Mutating a nanobody against the UPF0102 protein IAB91_04435

The target is the UPF0102 protein IAB91_04435 from Bacteroidales: MDGKAKKKTGKEGEDEACRFLIDKGHTILERNWRSGHLEIDIISMDMDGIHFVEVKTRRPPMQGNPEESVTAGKQRRIAAAAARYLATRQGRAIGDMECMFDIISIIITGDGDKTVRYYPAAYYPVFV

The starting binder is this nanobody, numbered sequentially along its chain: EVQVVESGGGLVQPGGSLRLSCAASGFTSDVYNLMIGWYRQAPGNQHERVAIIDSKGRTNYPDSVKGRFTISRDNAKNTGYLQMNSLKSEDTAVYYCAAFVSSGGGSVYWGQGTQVTVSS

Predicted starting complex, target first:
């Protein structure tokens, strides 16, 4: 029961995040991209470059707003996933564009209203 | 089946011009924010981005071609164009068109390339 509700909430939030990014003029390159145990929620592209997007979705009741940051440990995992994506045939061919790490926070209320907060280039993990 | 087809390459003298075309077709569903890009590769080099244009007409160029190359598009035909002016021998390469598509899970589609040679 709880696992199905979490999956539905996560999918609903990711769908909303993709609609938001499309409305911003992004081209969605991947959703739920995986390499081993590493995962990136959304990979998109716009004129500024390639965006590796973390989507955070919550439903009330909750204390405060959804988390607007990503822990250092998770930043390292997302950076590792991004490096693997960029090493794929598709990632190498897209080439020399700027890489940005974004956060989208989504609150879905009981009446189905959605509040979207977009934090482009929210953090700068180190590629080594 | 999605296809990307380049045309317009050829031999041209330094200082000359060429116009490349990129036709994207075969989409089976609605396409959102189709982005068209041109890339080039000279022998022994990696791909270099030459120009990109988004669905709203915004463009991006590297400094090496800025002011000489202009990307444009005809959204009704899903076709992109690269006008290359003031060509230099350094522009000699195979030019590849890419279509970046927000459909289902997203995809990038590449053409087979068209040769541009700038030589006396």
């Amino acid at each position: 029961m709880d696992g199905k509700a979490k999956k539905k909430t996560g999918k609903e939030g990711e769908d909303e995040a993709c609609r938001f990014l499309i409305d911003k003029g992004h081209t969605i390159l991947e959703r739920n991209w995986r390499s081993g145990h590493l995962e990136i929620d959304i990979i998109s592209m716009d004129m500024d470059g390639i965006h590796f997007v973390e989507v955070k979705t919550r439903r009330p009741p909750m204390q405060g707003n959804p988390e607007e940051s990503v822990t250092a440990g998770k930043q390292r995992r997302i950076a590792a996933a991004a490096a693997r994506y960029l090493a794929t045939r598709q990632g190498r061919a897209i080439g020399d564009m700027e890489c940005m790490f974004d956060i989208i926070s989504i609150i879905i209320t009981g009446d189905g209203d959605k509040t979207v907060r977009y934090y482009p280039a929210a953090y700068y993990p180190v590629f080594v | 089946e999605v296809q990307v087809v380049e045309s317009g390459g050829g031999l041209v003298q330094p200082g000359g011009s060429l116009r490349l075309s990129c036709a994207a077709s075969g989409f089976t569903s609605d396409v959102y924010n189709l982005m068209i890009g041109w890339y080039r590769q000279a022998p022994g080099n990696q791909h270099e981005r030459v120009a990109i244009i988004d669905s709203k007409g915004r463009t991006n160029y590297p400094d090496s071609v800025k002011g000489r190359f202009t990307i444009s598009r005809d959204n009704a035909k899903n076709t992109g164009y690269l006008q290359m002016n003031s060509l230099k021998s350094e522009d000699t390469a195979v030019y590849y068109c890419a279509a970046f598509v927000s459909s289902g899970g997203g995809s990038v589609y590449w053409g087979q390339g068209t040769q541009v040679t700038v030589s006396s």

All structures and binding outcomes here are computed predictions, not measurements.

What happens when the binder has isoleucine in place of Tyr32 and leucine in place of Gly104? Predicted affinity increases, and this mutant becomes the template for further mutations. In CDR1, Tyr32 only grazes target Ile22, whereas isoleucine rests against Ile22 and Asp23. In CDR3, position 104 trades a faint contact with target Arg31 for faint ones with Arg19 and Ile22. Either mutation may help by covering Ile22, a hydrophobic spot on a target helix.

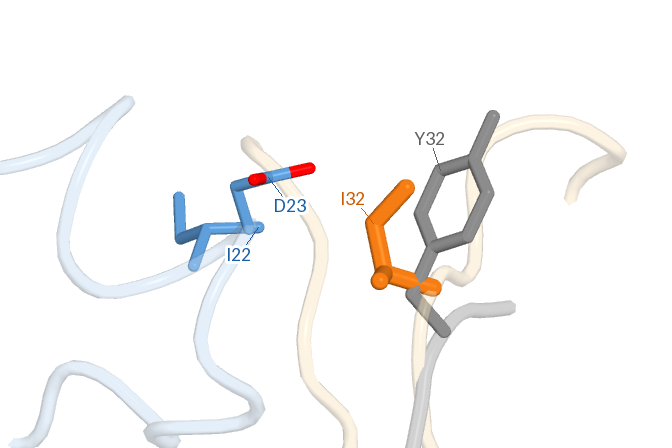
Isoleucine (orange) in place of Tyr32 (gray, overlaid on the new pose), with target Ile22 and Asp23 (blue). Only one of the repeated predictions is pictured each time, with dashes for its possible hydrogen bonds; the text goes by what most predictions agree on, which may be fewer bonds.

How about valine in place of Asn33 and isoleucine in place of Val108? The result is a predicted gain, and both mutations join the template. Asn33 hydrogen-bonds to the backbone of target Gly25, while valine makes no lasting contact. Position 108 extends its reach from target Leu29 to Gln90 and Ile94 too. Extra hydrophobic burial could help, but neither mutation is tested alone.

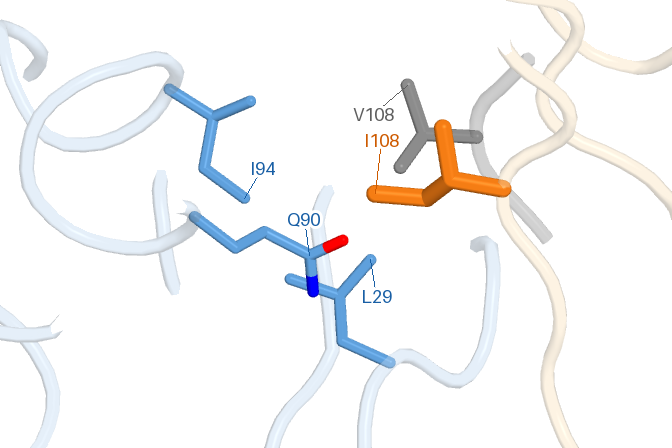
Isoleucine in place of Val108, with target Leu29, Gln90 and Ile94.

What follows from tyrosine in place of Leu34 and alanine in place of Met35? Predicted affinity decreases sharply, so the template stays. Its Leu34 lies against target Gly25, and its Met35 against target Met45, Asp46 and Met47. The mutant cannot be placed reliably, but alanine is probably too short to span that patch.

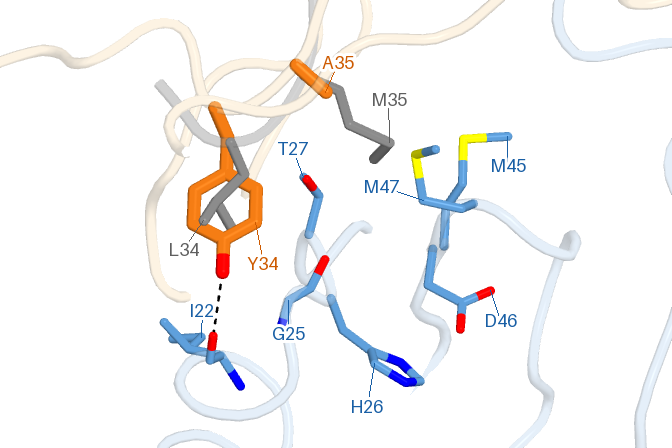
Tyrosine in place of Leu34 and alanine in place of Met35, with target Gly25, Met45, Asp46 and Met47.

And tyrosine in place of Leu34 with isoleucine in place of Met35? This also gives a large predicted loss. Tyrosine keeps the contact with target Gly25 and adds a hydrogen bond to its backbone. Isoleucine retains target Asp46 and Met47 but misses Met45, suggesting that a branched side chain cannot match methionine's flexible reach.

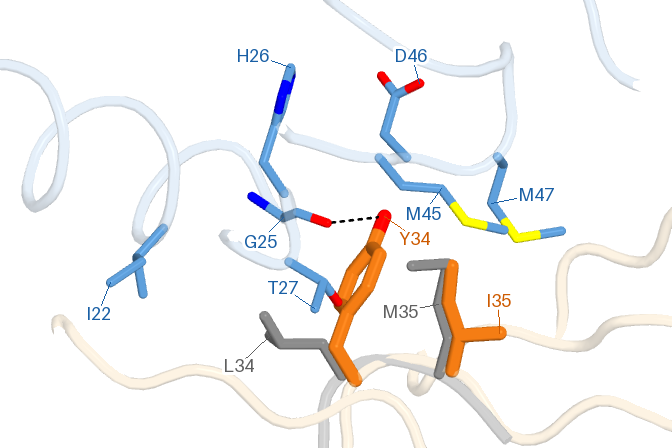
Isoleucine in place of Met35 and tyrosine in place of Leu34, with target Gly25, Met45, Asp46 and Met47.

What if isoleucine in place of Met35 comes with phenylalanine in place of Ile53? The pair is predicted to diminish binding greatly, and no dependable pose emerges. Ile53, in CDR2, only brushes target Met47 in the template. Phenylalanine might crowd that spot, though the recurring factor is removing binder Met35 from the target's methionine patch.

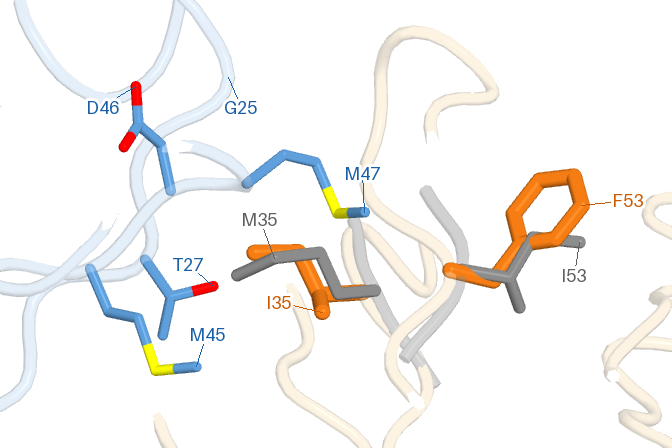
Isoleucine in place of Met35 and phenylalanine in place of Ile53, overlaid on the template's pose, with target Met45, Asp46 and Met47.

How does alanine in place of Met35 fare with tyrosine in place of Leu104? Predicted affinity falls steeply, leaving the mutant's position uncertain. The template's Leu104 sits against Cys18 and Ile22 on the target helix. Tyrosine may fit poorly there, but losing Met35 could be explanation enough.

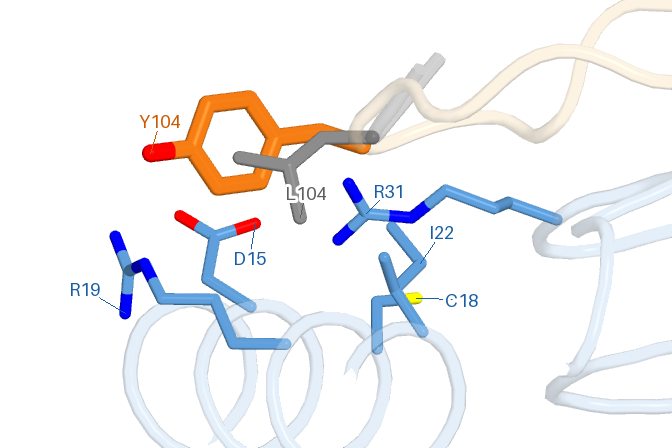
Tyrosine in place of Leu104, overlaid on the template's pose, with target Cys18, Arg19 and Ile22.

What comes of serine in place of Arg58 and tyrosine in place of Phe100? There is a predicted loss. Arg58, in CDR2, leans on target Met47 and forms a salt bridge with Asp48; serine loses the bridge and hardly reaches Met47. Tyrosine keeps phenylalanine's contacts with target Thr27 and Met45 and adds Leu29. The missing charge pair is a plausible cause, though burying tyrosine's hydroxyl could also cost something.

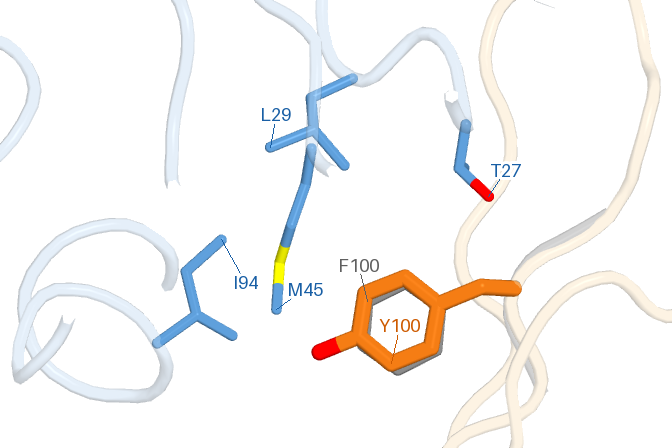
Tyrosine in place of Phe100, with target Thr27, Leu29, Met45 and Ile94.

What about asparagine in place of Arg58 and phenylalanine in place of Ser102? Predicted affinity decreases greatly, with no trustworthy pose to inspect. Neutral asparagine cannot reproduce the salt bridge to target Asp48. Phenylalanine also brings a bulky ring where serine just skims target Ile22, so either could be responsible.

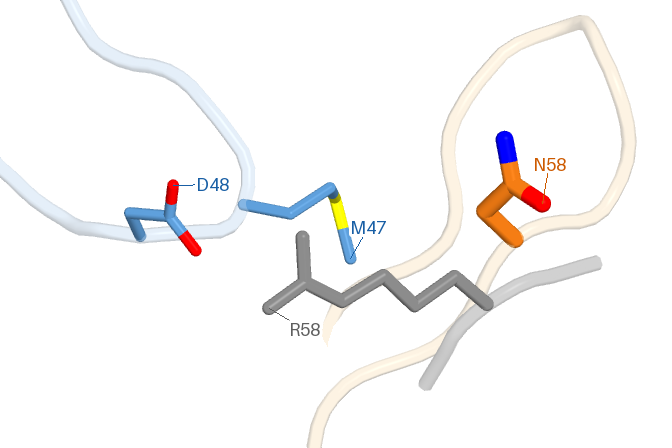
Asparagine in place of Arg58, with target Met47 and Asp48.

How does the binder respond to threonine in place of Phe100 and tyrosine in place of Val101? The predicted loss is large. In the template, Phe100 covers target Thr27 and Met45, while Val101 lightly meets Thr27. The new contacts are unresolved, but small, polar threonine would probably leave those strand residues less buried.

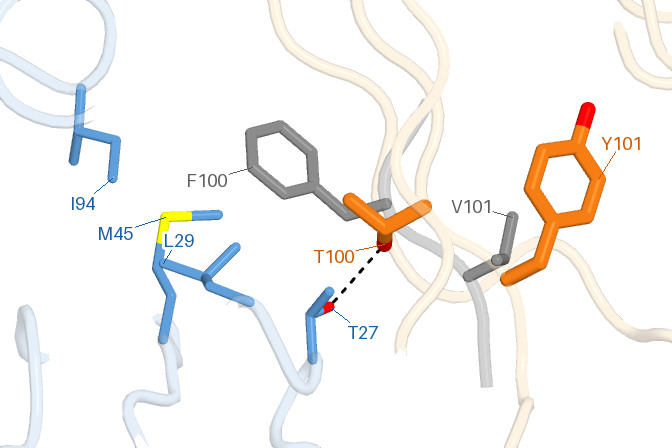
Threonine in place of Phe100 and tyrosine in place of Val101, with target Thr27, Leu29, Met45 and Ile94.

What is the effect of valine in place of Ile52 and glutamine in place of Leu104? Together they are predicted to diminish binding sharply. Ile52 touches target Met47 and Met97, but the shorter valine reaches only Met47. Glutamine keeps leucine's contacts with target Cys18 and Ile22 and adds a hydrogen bond to Arg31. That bond may not repay the lost packing or the cost of putting an amide against a hydrophobic surface.

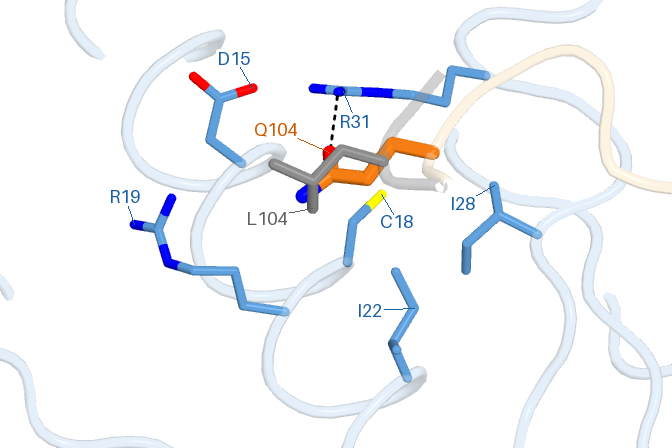
Glutamine in place of Leu104, with target Cys18, Ile22 and Arg31.

Where do alanine in place of Met35 and valine in place of Ile108 lead? They bring another large predicted loss, without a reliable pose. Both shorten a side chain, one facing target Met45, Asp46 and Met47, the other target Leu29, Gln90 and Ile94. Given the earlier mutants, suspicion falls mainly on position 35.

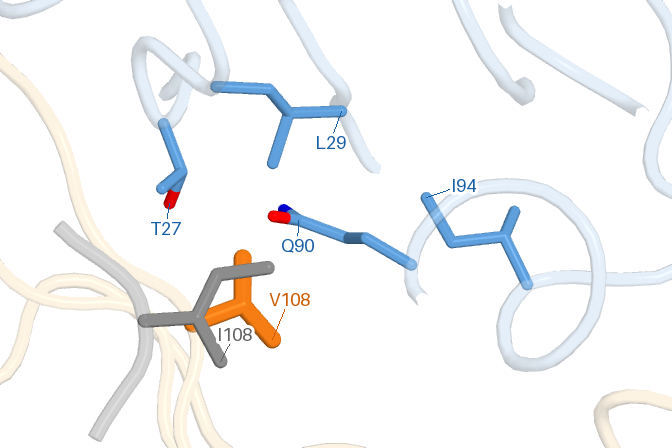
Valine in place of Ile108, with target Leu29, Gln90 and Ile94.

How does a mutant with valine in place of both Met35 and Ser103 compare? Predicted affinity drops far below the template's. Val35 only brushes target Thr27, Met45 and Met47, while position 103 remains at the fringe of target Ile22 and Ile28 with either side chain. Binder Leu34 also loses target Gly25, and Leu104 loses target Ile22. A new salt bridge from binder Arg49 to target Asp96 does not make up the difference. The likeliest reading is that valine is too short to fill the space methionine leaves.

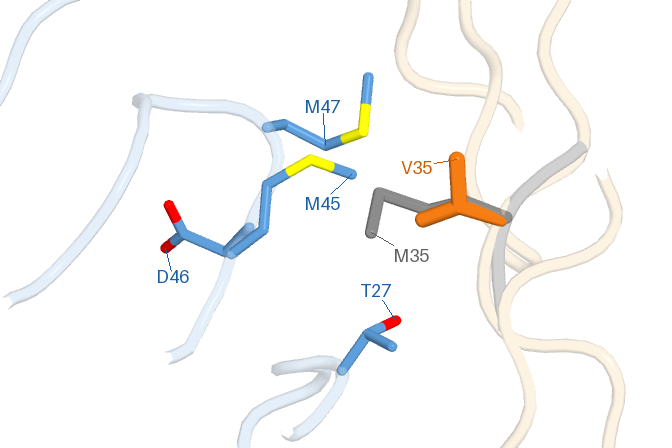
Valine in place of Met35, with target Thr27, Met45, Asp46 and Met47.

What if valine in place of Ile108 is paired with proline in place of Val101? This combination is predicted to boost binding and becomes the template. Val101's marginal contact with target Thr27 gives way to hydrogen bonds to Thr27 from the backbones of both Pro101 and Phe100. Val108 keeps only target Gln90, but binder Phe100 now reaches target Ile94, and binder Trp110 hydrogen-bonds to Gln90. Proline may stiffen CDR3 in a suitable shape, though its effect is not isolated. Isoleucine at 108 appears dispensable here.

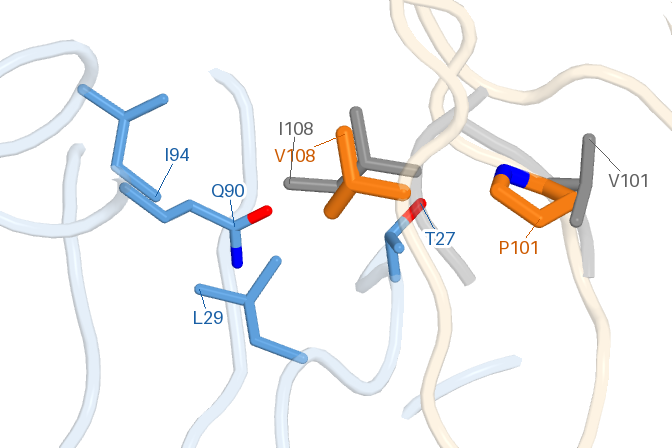
Valine in place of Ile108 and proline in place of Val101, with target Thr27, Leu29, Gln90 and Ile94.

What do histidine in place of Pro101 and methionine in place of Ser102 do? They produce a large predicted loss. In the template, Pro101 bonds through its backbone to target Thr27, and Ser102 lies just within reach of target Ile22. The mutant's placement is too uncertain for contacts to explain the result. Histidine may loosen the loop, or the two larger side chains may lack room.

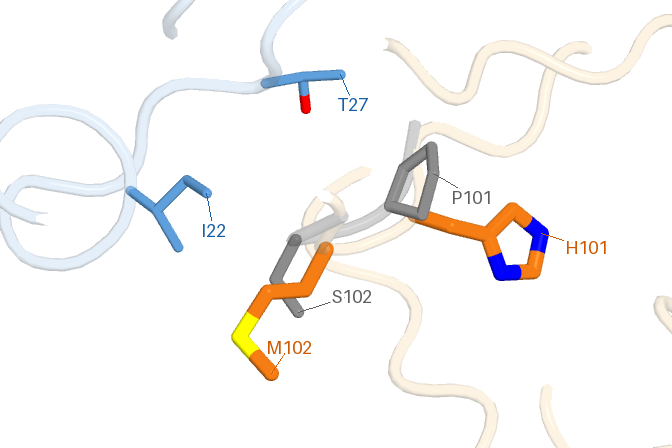
Histidine in place of Pro101 and methionine in place of Ser102, with target Ile22 and Thr27.

What happens with tryptophan in place of Leu104 and methionine in place of Ser107? Predicted affinity decreases. Leu104 now rests on target Cys18, Arg19 and Ile22, and its backbone hydrogen-bonds to target Arg31. Tryptophan keeps those helix contacts and adds Asp15, but loses the bond. Position 107 pairs with the backbone of target Ile28 as either serine or methionine. The large ring may shift the loop away from Arg31, although methionine could share the blame.

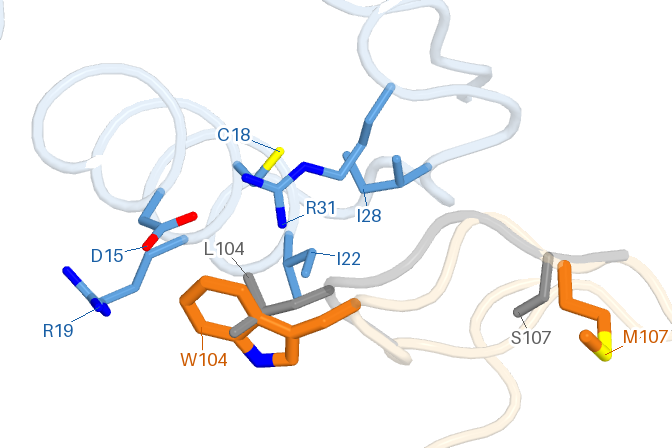
Tryptophan in place of Leu104 and methionine in place of Ser107, with target Asp15, Cys18, Arg19, Ile22, Ile28 and Arg31.

The best design overall differs from the start by Ile32, Val33, Pro101 and Leu104, with position 108 back at valine. Its predicted affinity is far higher than the starting binder's, and its interface is modelled with confidence. Its sequence is: EVQVVESGGGLVQPGGSLRLSCAASGFTSDVIVLMIGWYRQAPGNQHERVAIIDSKGRTNYPDSVKGRFTISRDNAKNTGYLQMNSLKSEDTAVYYCAAFPSSLGGSVYWGQGTQVTVSS

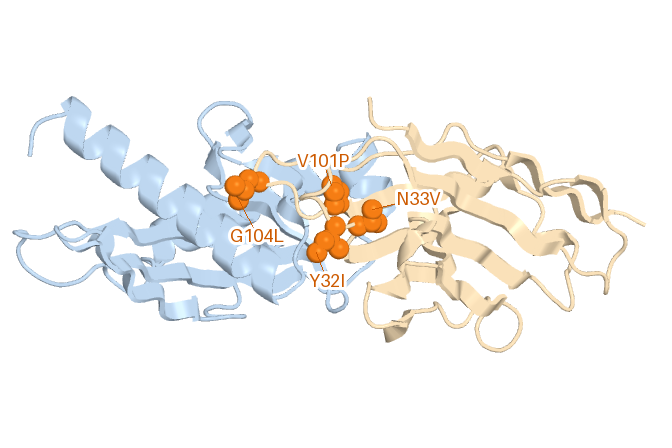
The whole final complex, with the target in pale blue, the binder in pale orange and the side chains that differ from the start as orange spheres.

Against this target, the predictions favor a binder that covers the methionine patch with well-fitted hydrophobic side chains. Long, flexible methionine at binder position 35 has the strongest support, since every mutant with alanine, valine or isoleucine there suffers a large predicted loss. Nearby, they favor isoleucine at 52, spanning target Met47 and Met97, and arginine at 58, pairing with target Asp48.

In CDR3, the predictions favor phenylalanine at 100 over the target's strands, proline at 101 beside target Thr27, and leucine at 104 against the helix. Valine or isoleucine can serve at 108, while framework Tyr39 and Trp110 cover target Ala93 and Ile94. Because the mutations come in pairs, each preference is an inference. The pattern argues against shortening the side chains at 35 and 52, removing the charge at 58, putting polar groups at 100 or 104, and adding aromatic bulk at 101, 102 or 104.